A nanobody against an Actinomycetota DNA glycosylase

The starting design is a 120-residue nanobody that rests its CDR2 and CDR3 loops against a DNA glycosylase from Actinomycetota. All structures and binding effects described here are computed, not measured.

Target: MSESLDDLPEVADLAGPGMRLLLVGINPSPLTARTGYHFAHPGNRFYPALRRAGVLPEAARTPELAAPVLVERGVGITNLSPRPTARADELDDEEVRAGRERVTAAVRAHGPRVVAVAGVTSYRVAFADRRARLGRQAHDLEGAELWVVPNPSGLNAHATIDSLARDYREVAEAAGVPLDDVPTLP

Starting nanobody: QVQLVETGGGLVQAGGSLRLSCAASGNISSIYNMGWFRQAPGKQRELVAAITRLGVALYADSVKGRFTISRDNTKGSVYLQMNSLKPEDTAVYYCAASSLPFSFVNFKYWGRGTQVTVSS

Predicted structure:
């Protein structure tokens, strides 16, 4: 029998003192589980989008270069589920619903001003809000503003690097994350 | 397995300097981030500074501009140059190392600590 993805090591959350923005992915990819780098898949547009948004400098080309800048600027990363899968839609709804408690604990522990879930479909399941849309939600979570941003995965056909950059810059501004100057987004 | 040993602690007058050293032994190639934490009596342990394999450093606000972290990947060593020391810097300083690239607050390996005392 081949080894399952369940044998992969735990992926540490990105966290540090003075967190302002907590970004919540859905779950680790197999590459993230093997390497420990969030959003590690080469097709994922997270890092290019954050550079385009001014959340990361142009020099932060790799996750290793990006991570300390994110921590210094008050950006953290966790996931709704710790279980790695090749595709997020392989998670069942019960796992995704349990993610709300996981995120709540992280918000309580770190005290960010803003928490943003990256994926509207998973947000609707996790927070039991079938009508939720992108952007700021009507209610807060443990004193943090609660937002939904698009999934940065390369599999998200409805997003581009520029459109992701607009959404991620907006939430970073709401959180008070220090931002670099960047060319005007279209 | 990784073992960490701190040296360089001691007593110094306010305004003075100390340099802490930490030597790693064992499976040094498995180390990603290294850092320094400190704990004063009755307080929680706090991050002072951390540094990646590529030499990218981050610092607690309370030490920015006064402390400098550096690293020698070949020796598996990390250093903390502490200048303009204040009585508030008095603590046990711990060397720490992570086995995961994103771990800046939950380090796997810890030294026994070295006392730094800053007199007024």
């Amino acid at each position: 029998m081949s080894e399952s993805l369940d044998d992969l090591p735990e992926v540490a959350d990105l966290a540090g003192p003075g967190m302002r923005l907590l970004l919540v992915g859905i779950n680790p990819s197999p590459l993230t589980a093997r390497t420990g780098y969030h959003f590690a898949h080469p097709g994922n547009r997270f890092y290019p989008a954050l550079r385009r948004a001014g959340v990361l400098p142009e020099a932060a080309r790799t996750p290793e270069l990006a991570a300390p800048v994110l921590v210094e600027r008050g950006v953290g990363i966790t996931n709704l589920s710790p279980r790695p899968t090749a595709r997020a839609d392989e998670l069942d709804d019960e796992e995704v619903r349990a993610g709300r408690e996981r995120v709540t604990a992280a918000v309580r522990a770190h005290g960010p001003r803003v928490v943003a879930v990256a994926g509207v479909t998973s947000y609707r399941v996790a927070f039991a809000d079938r009508r939720a849309r992108l952007g700021r939600q009507a209610h807060d979570l443990e004193g943090a503003e609660l937002w939904v941003v698009p999934n940065p995965s390369g599999l998200n056909a409805h997003a581009t690097i520029d459109s992701l950059a607009r959404d991620y810059r907006e939430v970073a501004e709401a959180a008070g994350v220090p931002l670099d100057d960047v060319p005007t987004l279209p | 397995q990784v073992q960490l040993v701190e040296t360089g602690g001691g007593l110094v007058q306010a305004g003075g300097s100390l340099r802490l050293s930490c030597a790693a032994s064992g499976n040094i190639s498995s180390i990603y981030n290294m850092g320094w934490f400190r704990q004063a009596p009755g307080k929680q342990r706090e991050l002072v500074a951390a540094i990646t394999r590529l030499g990218v450093a981050l610092y607690a606000d309370s030490v920015k501009g006064r402390f400098t972290i550096s690293r020698d990947n070949t020796k598996g060593s990390v250093y903390l140059q502490m200048n303009s020391l204040k009585p508030e810097d008095t603590a046990v300083y711990y060397c720490a190392a992570s086995s995961l690239p994103f771990s800046f607050v939950n380090f796997k390996y810890w030294g026994r600590g070295t006392q730094v005392t800053v007199s007024s």

In sequential numbering, CDR2 residues Thr52, Leu54, Val56 and Leu58 cover a target helix bearing Glu64, Leu65, Pro68 and Val71. In CDR3, Phe102 and Phe104 each bridge Leu14, in a target loop, and Ala67 on that helix. This design is the first reference, meaning the best so far.

The first variant changes leucines 54 and 58 to phenylalanine and phenylalanine 102 to tyrosine. In a word, the prediction is worse. The leucines lie against the target helix, and Phe102 sits among target Leu14, Tyr37 and His38. Larger side chains may crowd these sites, but the variant has no reliable pose to show it.

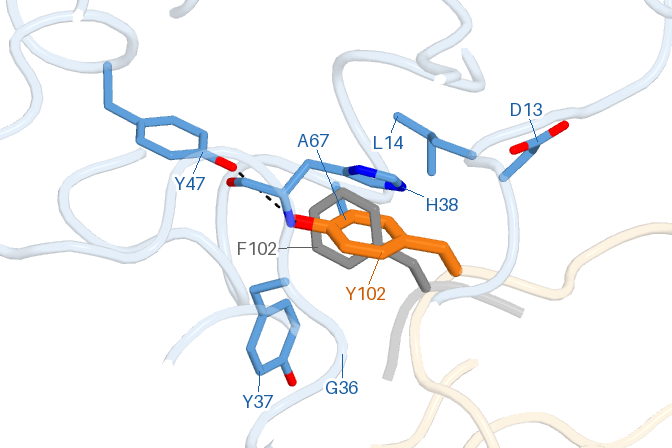
Phenylalanine 102 to tyrosine, with the old side chain gray, the new one orange, and target residues including Leu14, Tyr37 and His38 blue. Dashes in these pictures mark polar contacts in a single prediction; only those that persist from model to model count as bonds in the text.

With leucine 58 changed to isoleucine, the modelled nanobody binds less favorably than the reference. Leu58 touches target Pro68 and Val71. Branching nearer the backbone may spoil that fit, although the new arrangement is uncertain.

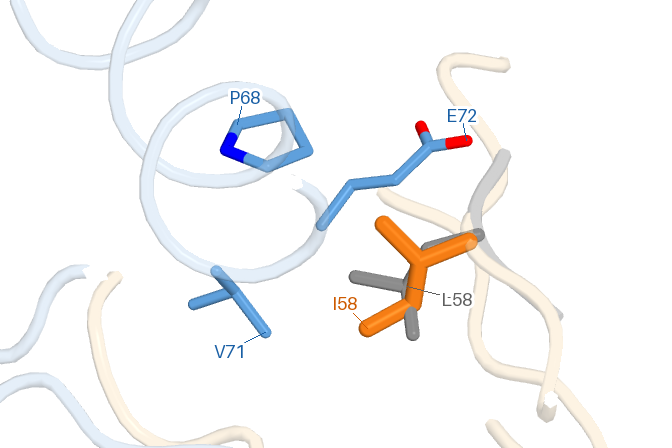
Leucine 58 to isoleucine, beside target Pro68, Val71 and Glu72.

Relative to the reference, leucine 54 to histidine, leucine 58 to phenylalanine and valine 105 to tryptophan are predicted to strongly disfavor complex formation. Rings replace three aliphatic side chains, including the valine against target Ala15 and Gly16. Poor fit is plausible, but no dependable pose emerges.

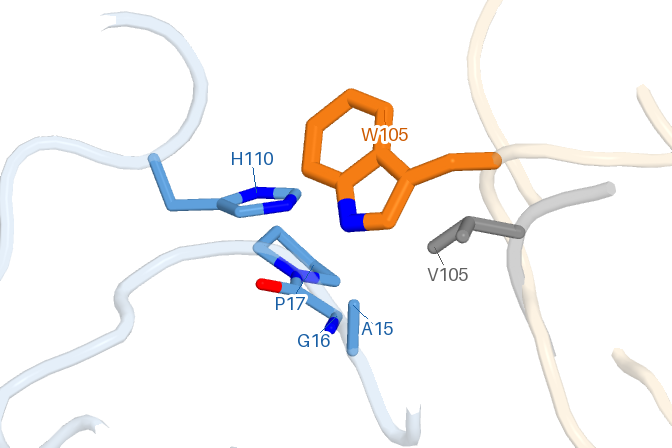
Valine 105 to tryptophan, near target Ala15, Gly16 and Pro17.

Once arginine 53 goes to tyrosine, leucine 58 to phenylalanine, leucine 100 to arginine and phenylalanine 104 to serine, predicted binding becomes far weaker. Serine lacks the ring that covers target Leu14, Ala67 and Pro68, though with four mutations and an unsettled pose the cause stays open.

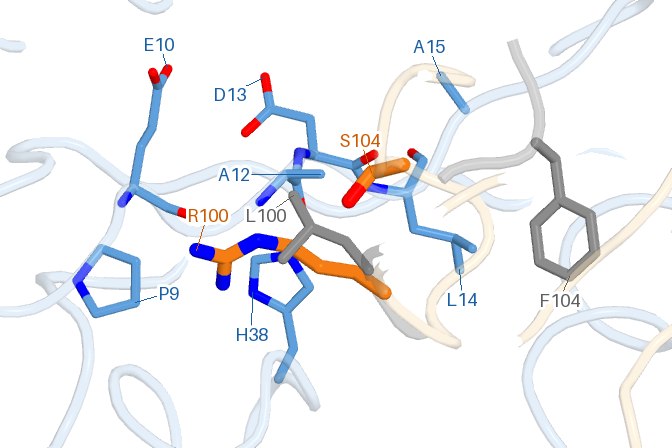
Phenylalanine 104 to serine and leucine 100 to arginine, overlaid on the earlier pose near target Ala12 and Leu14.

For tyrosine 32 to glycine with threonine 52 to serine, the computed verdict is much worse. Tyr32, in CDR1, grazes target Tyr37, and Thr52 rests on target Pro68. Trimming both may sacrifice packing or loosen the loops, and the binder's placement becomes uncertain.

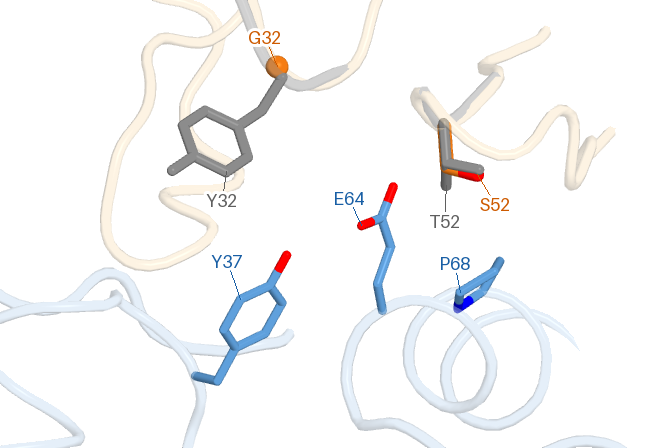
Threonine 52 to serine and tyrosine 32 to glycine, overlaid on the earlier pose near target Tyr37 and Pro68.

A variant combining leucine 100 to arginine, phenylalanine 102 to asparagine and valine 105 to isoleucine binds more favorably than the reference in the modelled complex. Asn102 gives up most of the ring's packing but keeps target Leu14 and hydrogen-bonds to the backbone of Gly36, suggesting that an amide suits these loops. Ile105 stays on target Ala15 and Gly16, Arg100 only skims the surface, and framework Leu47 gains contact with target Pro17. All three mutations carry forward.

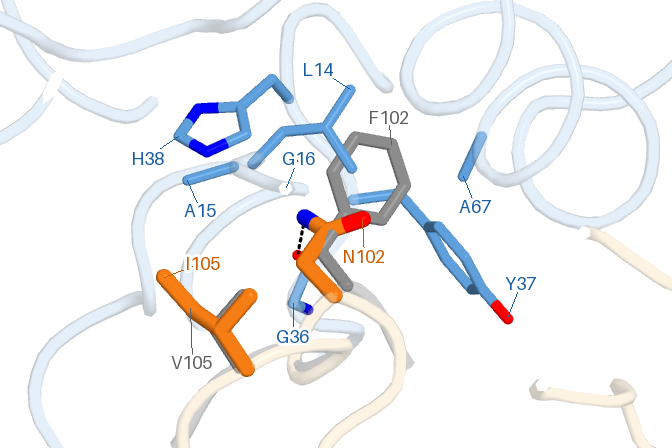
Phenylalanine 102 to asparagine and valine 105 to isoleucine, near target Leu14, Ala15, Gly16 and Gly36.

Against this new reference, tyrosine 32 to asparagine, leucine 54 to isoleucine, serine 99 to glutamate and serine 103 to asparagine are predicted to favor complex formation. Ile54 still covers target Glu64 and Leu65, while the other three touch little or nothing. Nearby, Phe104 trades packing on target Leu14 and Pro68 for a backbone hydrogen bond with Ala15, and Arg100 bonds to the backbone of target Ala33. CDR3 seems to resettle, and all four mutations are kept.

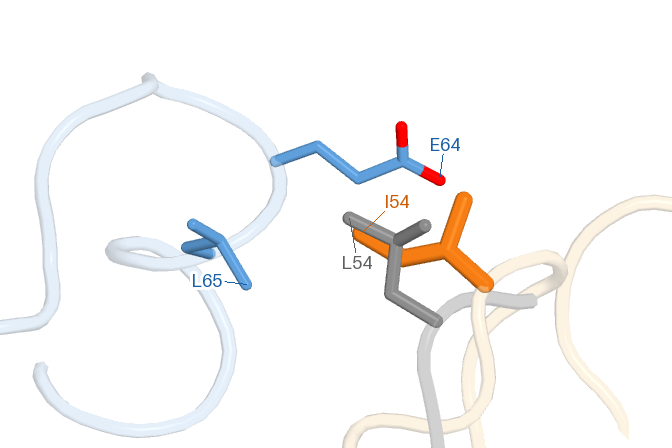
Leucine 54 to isoleucine, beside target Glu64 and Leu65.

Once isoleucine 31 to leucine and alanine 57 to proline are introduced, the nanobody is expected to bind more tightly. Neither position holds a lasting target contact before or after, so contacts do not explain the gain, though proline may stiffen CDR2. Both join the reference.

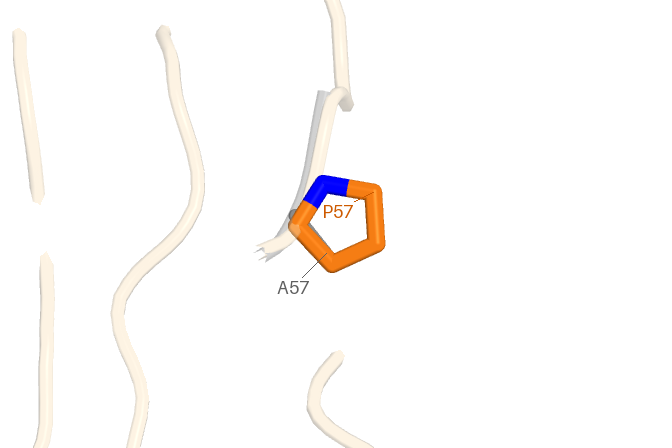
Alanine 57 to proline, with no target residue close enough to draw.

Threonine 52 to leucine, leucine 58 to serine, asparagine 102 to leucine and isoleucine 105 to glutamine are, in short, predicted to be far worse. Leucine cannot make the side-chain hydrogen bonds that Asn102 now offers to target Ala12 and Gly36, and serine presents little surface to the helix. Either loss could matter, but no trustworthy pose remains.

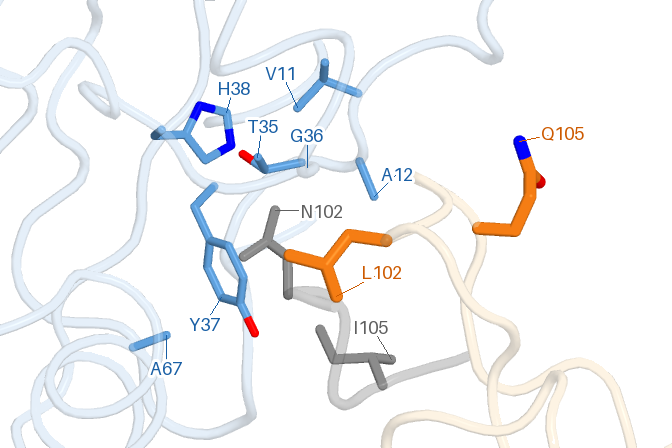
Asparagine 102 to leucine and isoleucine 105 to glutamine, overlaid on the earlier pose near target Ala12 and Gly36.

In the computed complex, the serine 98 to threonine variant binds less favorably than the reference. Neither side chain steadily touches the target, and Phe104 even regains target Pro68, so the contacts leave the loss unexplained.

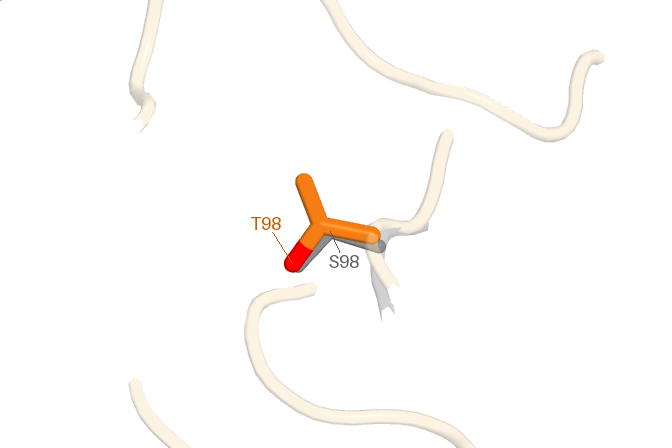
Serine 98 to threonine, with no target residue close enough to draw.

Relative to the reference, isoleucine 54 to histidine with phenylalanine 104 to glutamate is predicted to greatly disfavor association. Ile54 lies on target Glu64 and Leu65, and Phe104 on target Val71. A carboxylate is probably costly on that nonpolar surface, although the variant cannot be placed reliably.

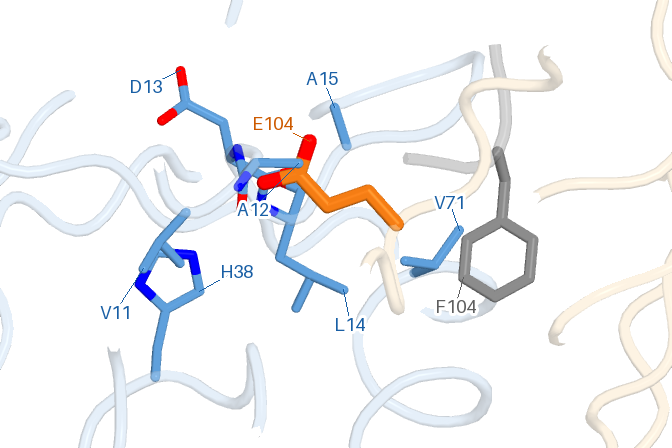
Phenylalanine 104 to glutamate, overlaid on the earlier pose near target Leu14, Ala15 and Val71.

With phenylalanine 104 to serine alone, the nanobody becomes a much weaker predicted binder. Serine could still form the backbone bond to target Ala15, yet no convincing pose survives, which points to the ring itself as an anchor.

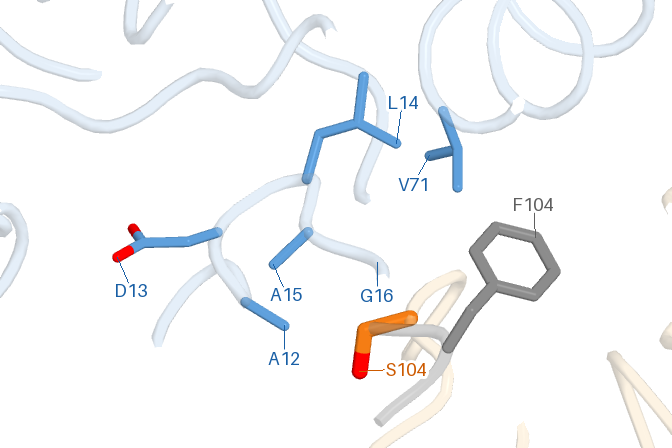
Phenylalanine 104 to serine, overlaid on the earlier pose near target Ala15 and Val71.

In a word, the prediction for asparagine 33 to isoleucine is better. This CDR1 position has no persistent target contact in either form, so the effect is presumably indirect. Val56 gains target Leu65 and Phe104 recovers target Pro68, while Arg100 loses its hydrogen bond. The mutation is retained.

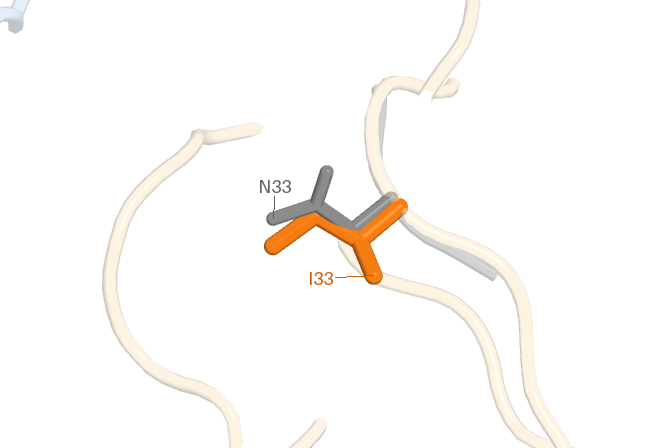
Asparagine 33 to isoleucine, with no target residue close enough to draw.

Modelled with asparagine 102 to glycine and isoleucine 105 to valine, the nanobody binds far less favorably than the reference. Gly102 keeps a backbone bond to target Ala15 but loses the hydrogen bonds to Ala12 and Gly36 and the packing on Ala12 and Leu14. Some helix contacts also disappear. Val105 keeps its partners, making the missing amide the likelier cause.

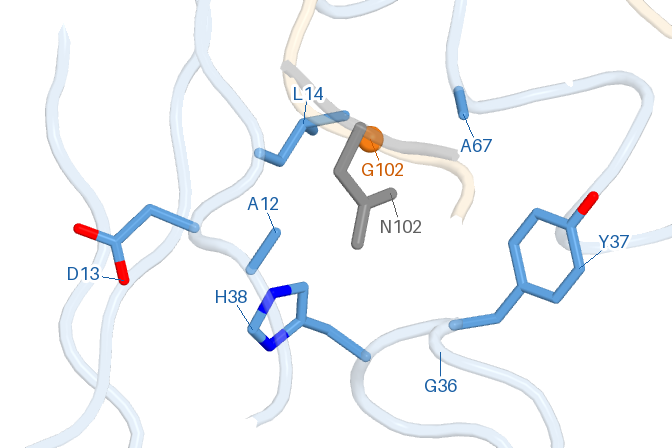
Asparagine 102 to glycine, near target Ala12, Leu14 and Gly36.

Compared with the reference, isoleucine 54 to arginine with isoleucine 105 to threonine is expected to strongly disfavor the complex. Arg54 gains a salt bridge with target Glu64 but leaves Leu65. Thr105 still meets target Ala15 and Gly16, yet Asn102 loses its hold on target Ala12 and Ala15. The new charge pair apparently cannot compensate.

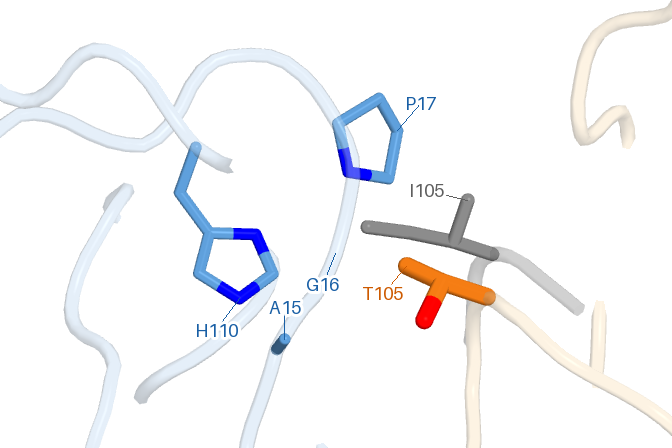
Isoleucine 105 to threonine, near target Ala15, Gly16 and Pro17.

The best design is therefore the reference completed by Ile33, which also carries Leu31, Asn32, Ile54, Pro57, Glu99, Arg100, Asn102, Asn103 and Ile105. It is predicted to bind far better than the start, with a confidently modelled interface.

Final nanobody: QVQLVETGGGLVQAGGSLRLSCAASGNISSLNIMGWFRQAPGKQRELVAAITRIGVPLYADSVKGRFTISRDNTKGSVYLQMNSLKPEDTAVYYCAASERPNNFINFKYWGRGTQVTVSS

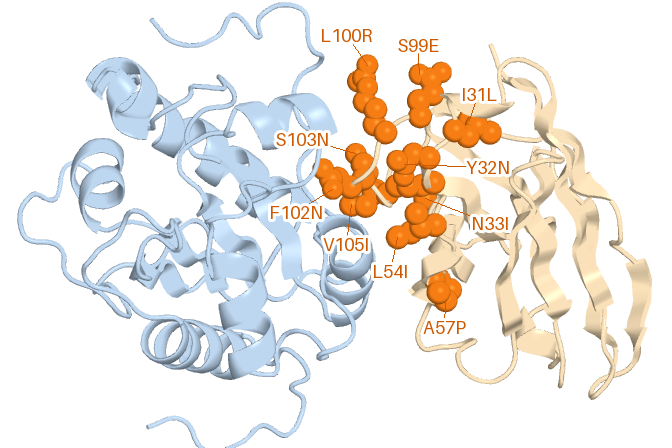
The final complex, with the target pale blue, the binder pale orange and side chains that differ from the start as orange spheres.

The predictions favor a binder that covers the target helix with nonpolar surface and hydrogen-bonds to the backbone of the neighboring loops. Binder Thr52, Ile54, Val56 and Leu58 suit the helix, together with the Phe104 ring on target Pro68 and Val71. At the loops, the favored choices are a small amide at binder position 102 and an aliphatic side chain at 105, though neither is tested alone. Positions outside the interface, such as 33, also matter. The predictions argue against removing the ring at 104 or altering Leu58 and, from combined mutations only, against rings or charge at 54, losing the amide at 102, and bulky or polar groups at 105.